Side-chain edits in a minibinder for a bacterial DUF4194 domain-containing protein

The starting design is an 85-residue minibinder modelled with its first strand against the target, a bacterial DUF4194 domain-containing protein. Every structure here is predicted, and every binding outcome is inferred from those predictions rather than measured.

Target sequence: MEFINPNIAVYAKAAVKLLQGPVFEDQKELWEEINKYHVELTRYFEKIAVNVIIDNRDGYAYLKQIELDDSGLTIGLIRRIPLSYDLTLVCVLLREWLLEFESNDVETTNLYITVKQFRDRLEMFFKEKTNELKFIKELNKHLDACEKMGFLKIVNKQSSNSDDDLYEVKRIIKARITNDELTRFKQLLEDELKSV

Starting design: PRPFYIYLGDGGFLLVRKSPGSDTFTVTTFDDKGKIEKIELAEDELDDFVRDFFREFGNAYTDEDEEDLEELLEDLRETVERMKQ

Modelled complex:
Amino acid sequence: MEFINPNIAVYAKAAVKLLQGPVFEDQKELWEEINKYHVELTRYFEKIAVNVIIDNRDGYAYLKQIELDDSGLTIGLIRRIPLSYDLTLVCVLLREWLLEFESNDVETTNLYITVKQFRDRLEMFFKEKTNELKFIKELNKHLDACEKMGFLKIVNKQSSNSDDDLYEVKRIIKARITNDELTRFKQLLEDELKSV
Amino acid sequence: PRPFYIYLGDGGFLLVRKSPGSDTFTVTTFDDKGKIEKIELAEDELDDFVRDFFREFGNAYTDEDEEDLEELLEDLRETVERMKQ
């Protein structure tokens, strides 16, 4: 890669793309660039209190804030996106589905789900207790939010029937929902499901 | 009914439940040191508390963040109304 200005780093494109969001291994040129320049990217971002996280097994890379002290203070370059109750529920169910898929199939393949398949799984999940009709009605809004966050990728969109829309579940969702929070939220869900 | 809930990844969480036998709400937060804190708030104190939590834990703040915050506050108000029933 040749630049007109010789002061521009050869890894500049990779750095900009990481600032714009997660990078996945199916973006082959960019993925190879990130891995080739991992050391340089790490040094560059560390100067502004940012870590480059690369997971070659699961095929994603992203930027994470470095805490400046033991209070959790960060500079605030990398935006933290809040998860509401409903969105966390969607993410937890997707994460669990992904783990089930990985235990029963080859880790080198991807999990693909339709909107209908996800709705059916939600309905099975809630069959013992009536849940908010609003949650089911707003499912597409939640799936769109998951795509914005990089947890889902639309693979095939069918304008005449949104139930046939096909999504890839991105393995990066396992990095977003920590084990501690998964445990905590499962306890919250269990308490809600036991309510009579 | 379900509680009001925000999760910010490693930045913590916030949970709001109605306090039994009271007109107040129990707000539970998780700080970055792993300590769970609880505080009792009146209904009219919830919006400001949640707003301050979101802004304090937000590392970047844009017009898009303000839209996210207002959507969360709407969810809070709707959830609180359901808890009162």

Binder Tyr5 and Tyr7 form backbone hydrogen bonds with target Tyr85 and Leu83, respectively, while binder Leu8, Phe54 and Leu72 gather around target Pro82. The binder's loops and second helix add salt bridges. Each round edits the parent sequence, meaning the best design so far, and is judged against it.

Round 1. Problem: What follows from changing loop asparagine 59 to lysine and second-helix glutamate 64 to glutamine? Solution: The pair is predicted to be severely damaging. In the parent sequence, Asn59 rests against target Gly76 and Glu64 forms a salt bridge with target Lys148. The variant cannot be placed reliably. Both edits make the binder more positive, which may suit this surface poorly, but neither can be blamed alone.

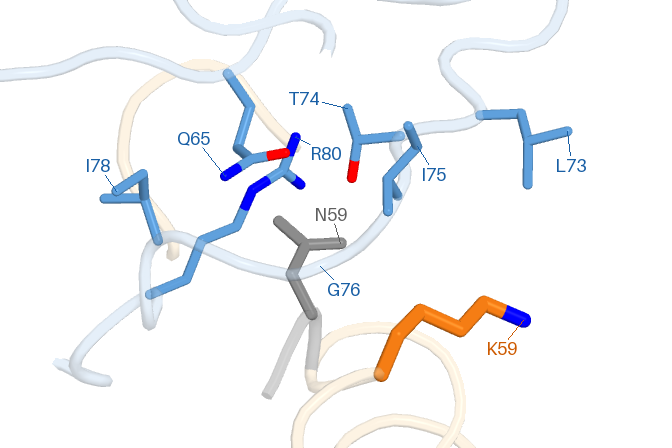
Asparagine 59 (gray) to lysine (orange), overlaid on the parent's pose, with target residues including Gln65, Gly76 and Arg80 in blue. Throughout, dashed lines are the polar contacts of just the one model drawn; a bond that most other predictions lack is treated as absent in the text.

Round 2. Problem: How do two loop edits, arginine 2 to histidine and aspartate 32 to histidine, fare? Solution: They are predicted to be damaging. His2 still lies against target Tyr85 but lacks arginine's salt bridge to target Asp86. His32 gains a hydrogen bond to target Glu67, while binder Tyr5 loses one to target Glu181. The losses may outweigh the gain.

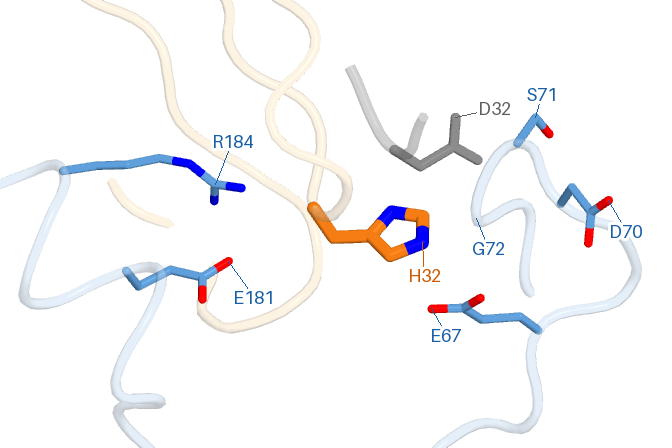
Aspartate 32 to histidine, with target Glu67 and Gly72.

Round 3. Problem: What does changing loop alanine 60 to glutamine do? Solution: It is predicted to be tolerated, with no clear change. Alanine has no stable contact and glutamine only grazes target Gly76 and Leu77. The edit is not kept.

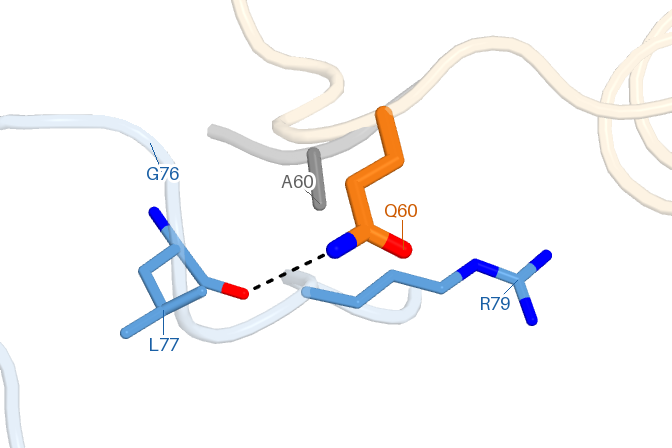
Alanine 60 to glutamine, near target Gly76, Leu77 and Arg79.

Round 4. Problem: What about first-strand tyrosine 5 to isoleucine, together with alanine 60 to threonine? Solution: This combination is predicted to be severely damaging. Tyr5 had nestled among target Tyr85, Thr88, Phe185 and Leu188, whereas the variant has no dependable placement. Isoleucine may fit that largely nonpolar patch badly, though threonine could also contribute.

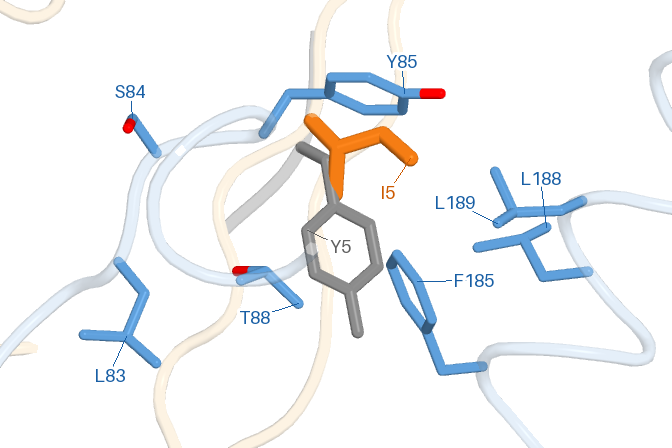
Tyrosine 5 to isoleucine, among target Tyr85, Thr88, Phe185 and Leu188.

Round 5. Problem: How does tyrosine 5 to leucine compare with the parent sequence? Solution: Leucine is predicted to be tolerated, ranking about level, and is not kept. It retains the backbone bond and packing at target Tyr85, plus Thr88, but loses target Phe185, Leu188 and Glu181. The binder shifts, and its Tyr7 gains packing with Phe185 and a hydrogen bond to Glu181, which may compensate.

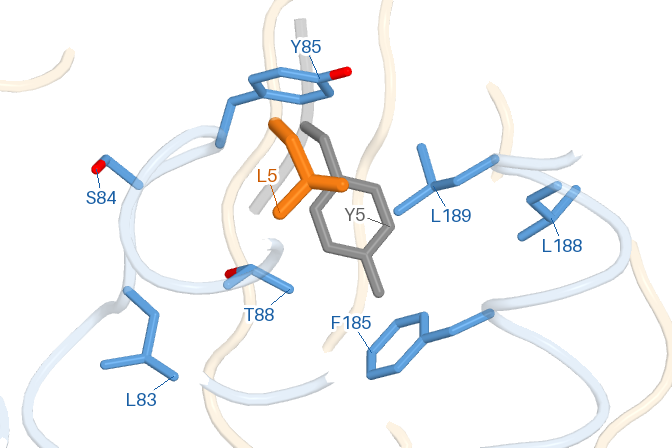
Tyrosine 5 to leucine, with target Tyr85, Thr88 and Phe185.

Round 6. Problem: In the second helix, what is the effect of arginine 82 to lysine? Solution: The edit is predicted to be damaging. Either residue puts a positive charge near target Lys134, so local contacts do not explain this. Elsewhere, binder Pro3 leaves target Leu188 and binder Glu71 loses its salt bridge to target Lys141.

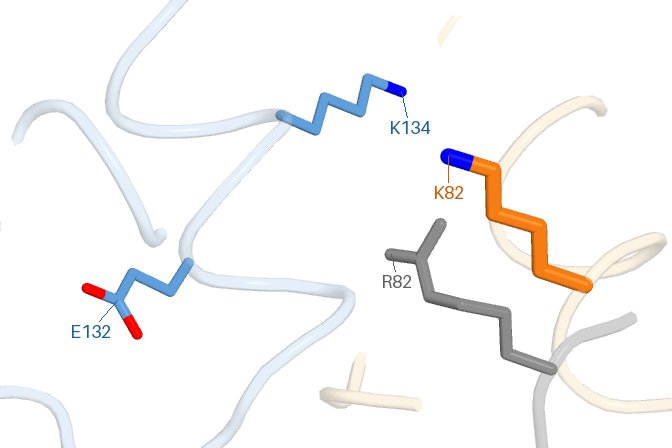
Arginine 82 to lysine, near target Glu132 and Lys134.

Round 7. Problem: At the binder's tip, what comes of proline 1 to arginine? Solution: It is predicted to be tolerated but neutral, so proline stays. Both residues merely brush target Glu192, and arginine also skims target Val196, suggesting a peripheral position.

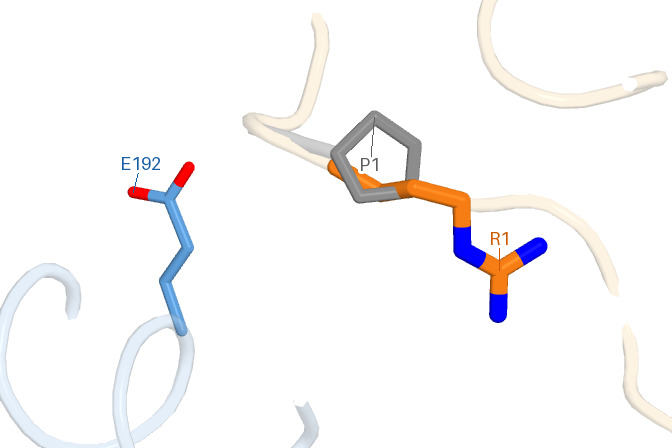
Proline 1 to arginine, beside target Glu192.

Round 8. Problem: How does the first strand respond to changing leucine 8 to threonine? Solution: The edit is predicted to be damaging. Leucine presses against target Pro82, while threonine only grazes target Arg80 and Ile81. The smaller, polar side chain probably cannot cover the nonpolar proline ring.

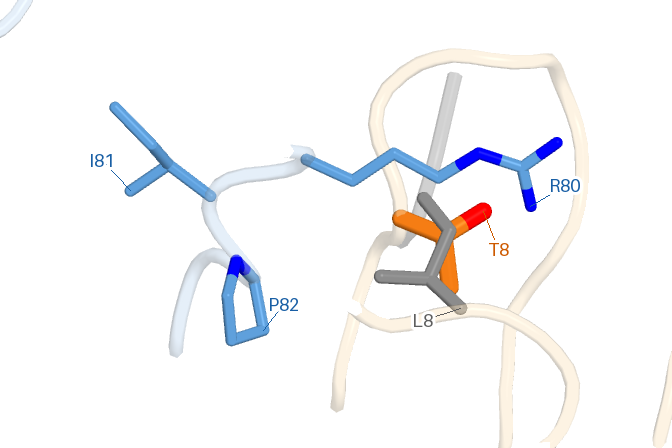
Leucine 8 to threonine, with target Arg80, Ile81 and Pro82.

Round 9. Problem: What results from the loop edits aspartate 10 to serine and aspartate 32 to isoleucine? Solution: Together they are predicted to be severely damaging. Asp10 had formed a salt bridge with target Lys64, and Asp32 had lightly touched target Gly72. No reliable complex emerges for the variant. Losing the charge pair is a plausible cause, but the edits are not separated.

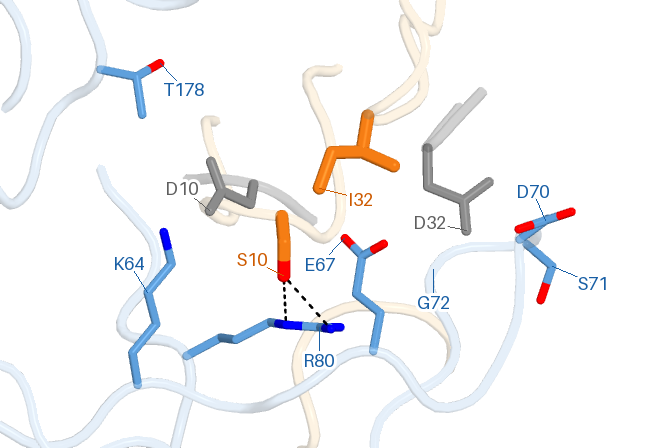
Aspartate 10 to serine and aspartate 32 to isoleucine, with target Lys64, Gly72 and Arg80.

Round 10. Problem: What does arginine 2 to methionine do? Solution: This single edit is predicted to be severely damaging, leaving the binder's placement uncertain. Methionine is long and flexible but cannot replace the salt bridge to target Asp86, which suggests that arginine's charge matters.

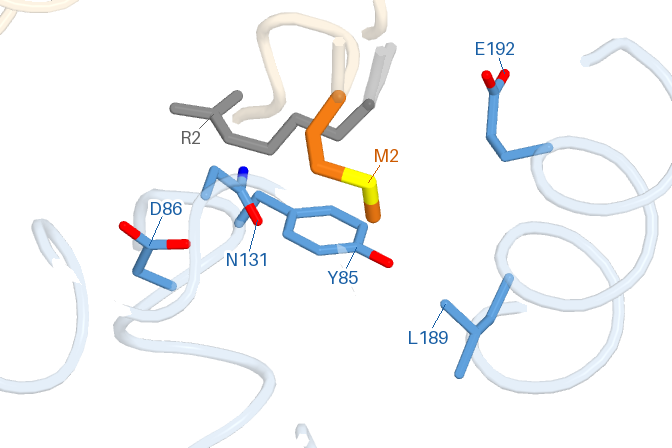
Arginine 2 to methionine, near target Tyr85 and Asp86.

Round 11. Problem: In the first helix, how does phenylalanine 57 to lysine fare? Solution: It is predicted to be advantageous and enters the parent sequence. Phenylalanine scarcely reaches target Arg80, whereas Lys57 hydrogen-bonds to it through the binder's backbone. Binder Asp68 also gains contact with target Pro82, though binder Tyr5 loses its backbone bond. The benefit may reflect altered seating more than lysine's charge.

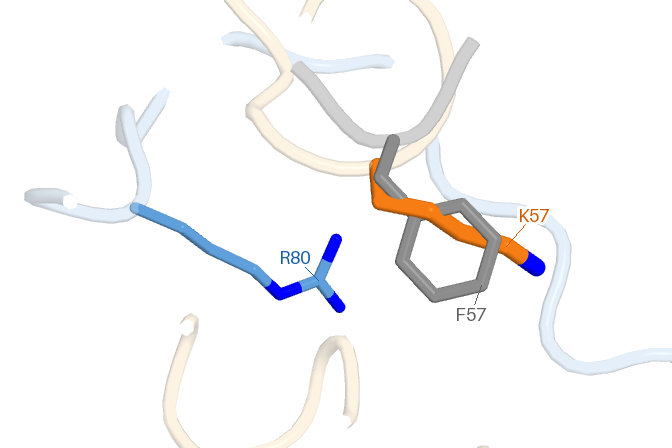
Phenylalanine 57 to lysine, beside target Arg80.

Round 12. Problem: What follows from arginine 82 to tryptophan? Solution: Tryptophan is predicted to be damaging. It removes the like-charge pairing with target Lys134 and leans on target Thr130, but binder Arg2, Tyr7 and Asn59 lose hydrogen bonds to the target. As lysine also fares worse, arginine may have a role these contacts do not reveal.

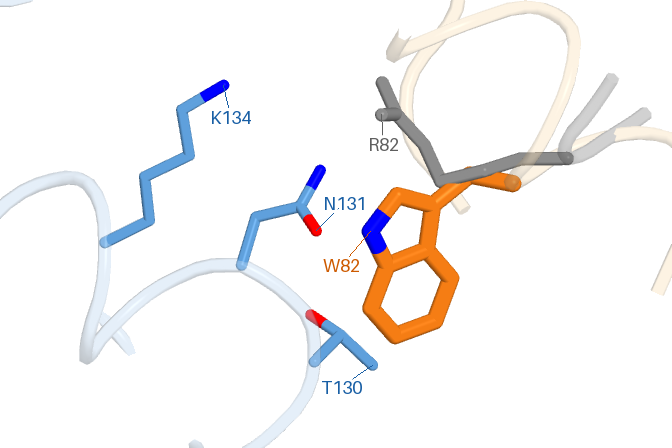
Arginine 82 to tryptophan, with target Thr130, Asn131 and Lys134.

Round 13. Problem: What about second-strand phenylalanine 13 to tyrosine, with loop glycine 58 to methionine? Solution: The pair is predicted to be advantageous, and both edits carry forward. Either ring at 13 lies against target Arg184. Met58 settles against target Arg80, which glycine only brushed, and binder Tyr5 regains its backbone bond. Added packing may help, but neither edit earns sole credit.

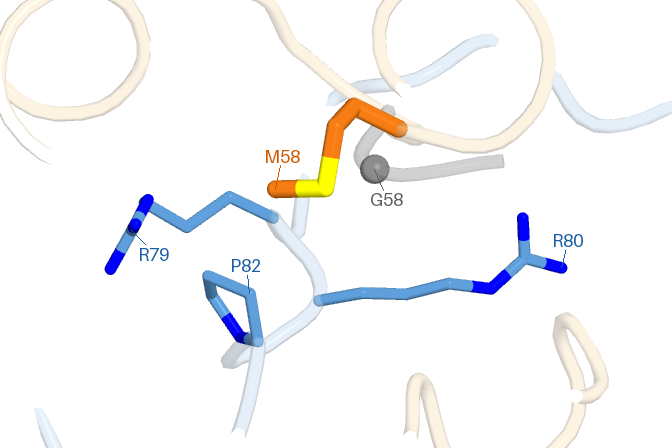
Glycine 58 to methionine, near target Arg79, Arg80 and Pro82.

Round 14. Problem: On the third strand, what is the effect of phenylalanine 30 to arginine? Solution: With little change either way, it is predicted to be tolerated and is not kept. Although Phe30 meets target Arg184 in the starting design, neither residue now holds a stable contact, which probably explains the indifference.

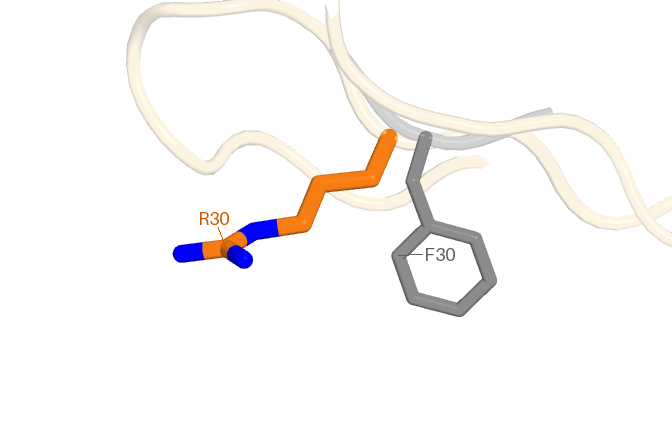
Phenylalanine 30 to arginine, with no target residue close enough to draw.

Round 15. Problem: How do the loop edits arginine 2 to tyrosine and lysine 33 to threonine fare? Solution: They are predicted to be severely damaging. Salt bridges from Arg2 to target Asp86 and from Lys33 to target Glu67 give way to glancing contacts. This fits the other losses seen when Arg2 is replaced, although the share due to position 33 is unknown.

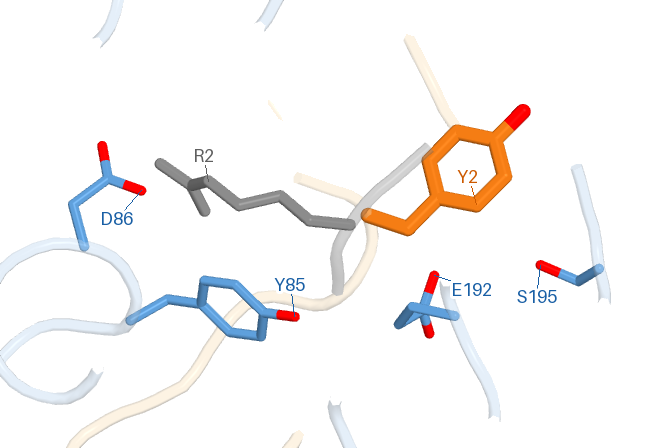
Arginine 2 to tyrosine, with target Tyr85, Asp86 and Glu192.

Round 16. Problem: In the second helix, what comes of aspartate 68 to isoleucine? Solution: Isoleucine is predicted to be advantageous and joins the parent sequence. It gives up a salt bridge to target Arg79 but stays against target Pro82, which binder Met58 now also reaches. Binder Asn59 gains contact with target Gln65. Nonpolar cover for the proline seems worth more than this charge pair.

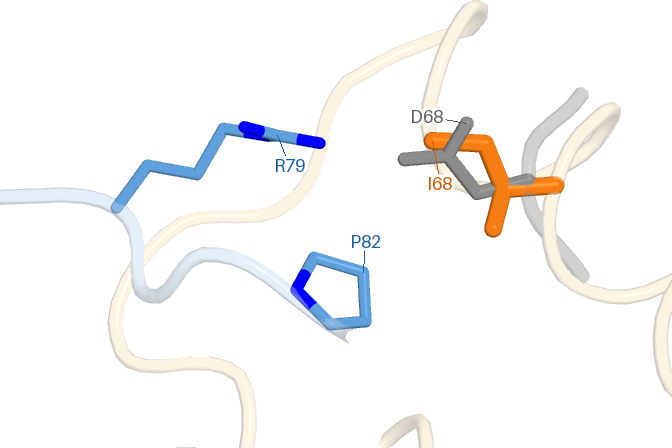
Aspartate 68 to isoleucine, beside target Arg79 and Pro82.

Round 17. Problem: What results from first-strand isoleucine 6 to methionine and second-strand glycine 11 to glutamate? Solution: The combination is predicted to be severely damaging. Position 6 only skims target Leu83 either way. Glu11 gains a salt bridge to target Arg80, but binder Tyr7 loses target Ile177, and binder Asn59 loses contacts with target Gln65 and Ile78. Either edit might disturb how the strands sit.

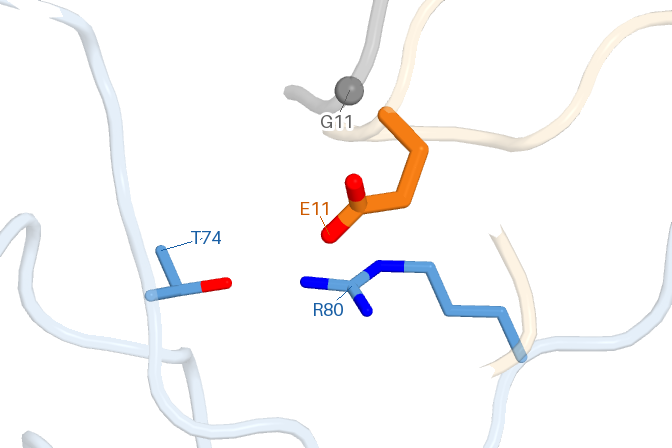
Glycine 11 to glutamate, near target Thr74 and Arg80.

Round 18. Problem: What do the strand edits tyrosine 7 to phenylalanine and tyrosine 13 to phenylalanine do? Solution: Removing both hydroxyl groups is predicted to be damaging. Phe7 keeps the backbone bond to target Leu83 but loses target Ile177, and Phe13 no longer rests on target Arg184. The hydroxyls may help position the rings along this partly charged surface, though their separate effects are unknown.

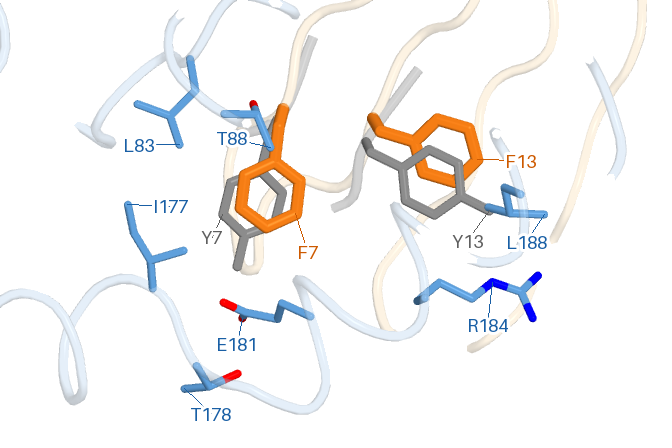
Tyrosine 7 to phenylalanine and tyrosine 13 to phenylalanine, with target Leu83, Ile177, Glu181 and Arg184.

The best design combines phenylalanine 13 to tyrosine, phenylalanine 57 to lysine, glycine 58 to methionine and aspartate 68 to isoleucine. It is predicted to be far better than the start, with a confidently modelled interface.

Final design: PRPFYIYLGDGGYLLVRKSPGSDTFTVTTFDDKGKIEKIELAEDELDDFVRDFFREKMNAYTDEDEEILEELLEDLRETVERMKQ

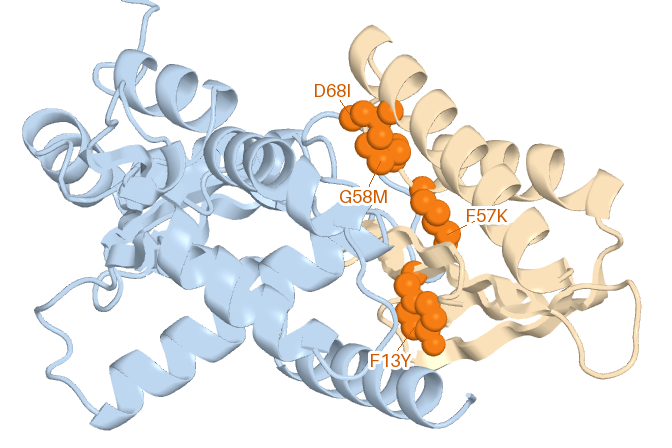
The final complex, with the target pale blue, the binder pale orange and side chains that differ from the start as orange spheres.

The predictions favor a binder whose first strand hydrogen-bonds to the backbone of target Leu83 and Tyr85, with tyrosine or leucine at binder position 5 and, judged as a pair, tyrosines at 7 and 13. They favor nonpolar cover for target Pro82 from binder Leu8, Phe54, Met58 and Ile68, alongside binder Lys57 and Asn59 at target Arg80. Among the binder's charged residues, Arg2 opposite target Asp86 has the strongest support, and Arg82 is preferred to lysine or tryptophan. Support for its Asp10, Lys33, Asn59 and Glu64 comes only from paired edits. The predictions argue against removing the charge at binder position 2, placing a small polar residue at 8, or adding a salt bridge at the expense of established packing.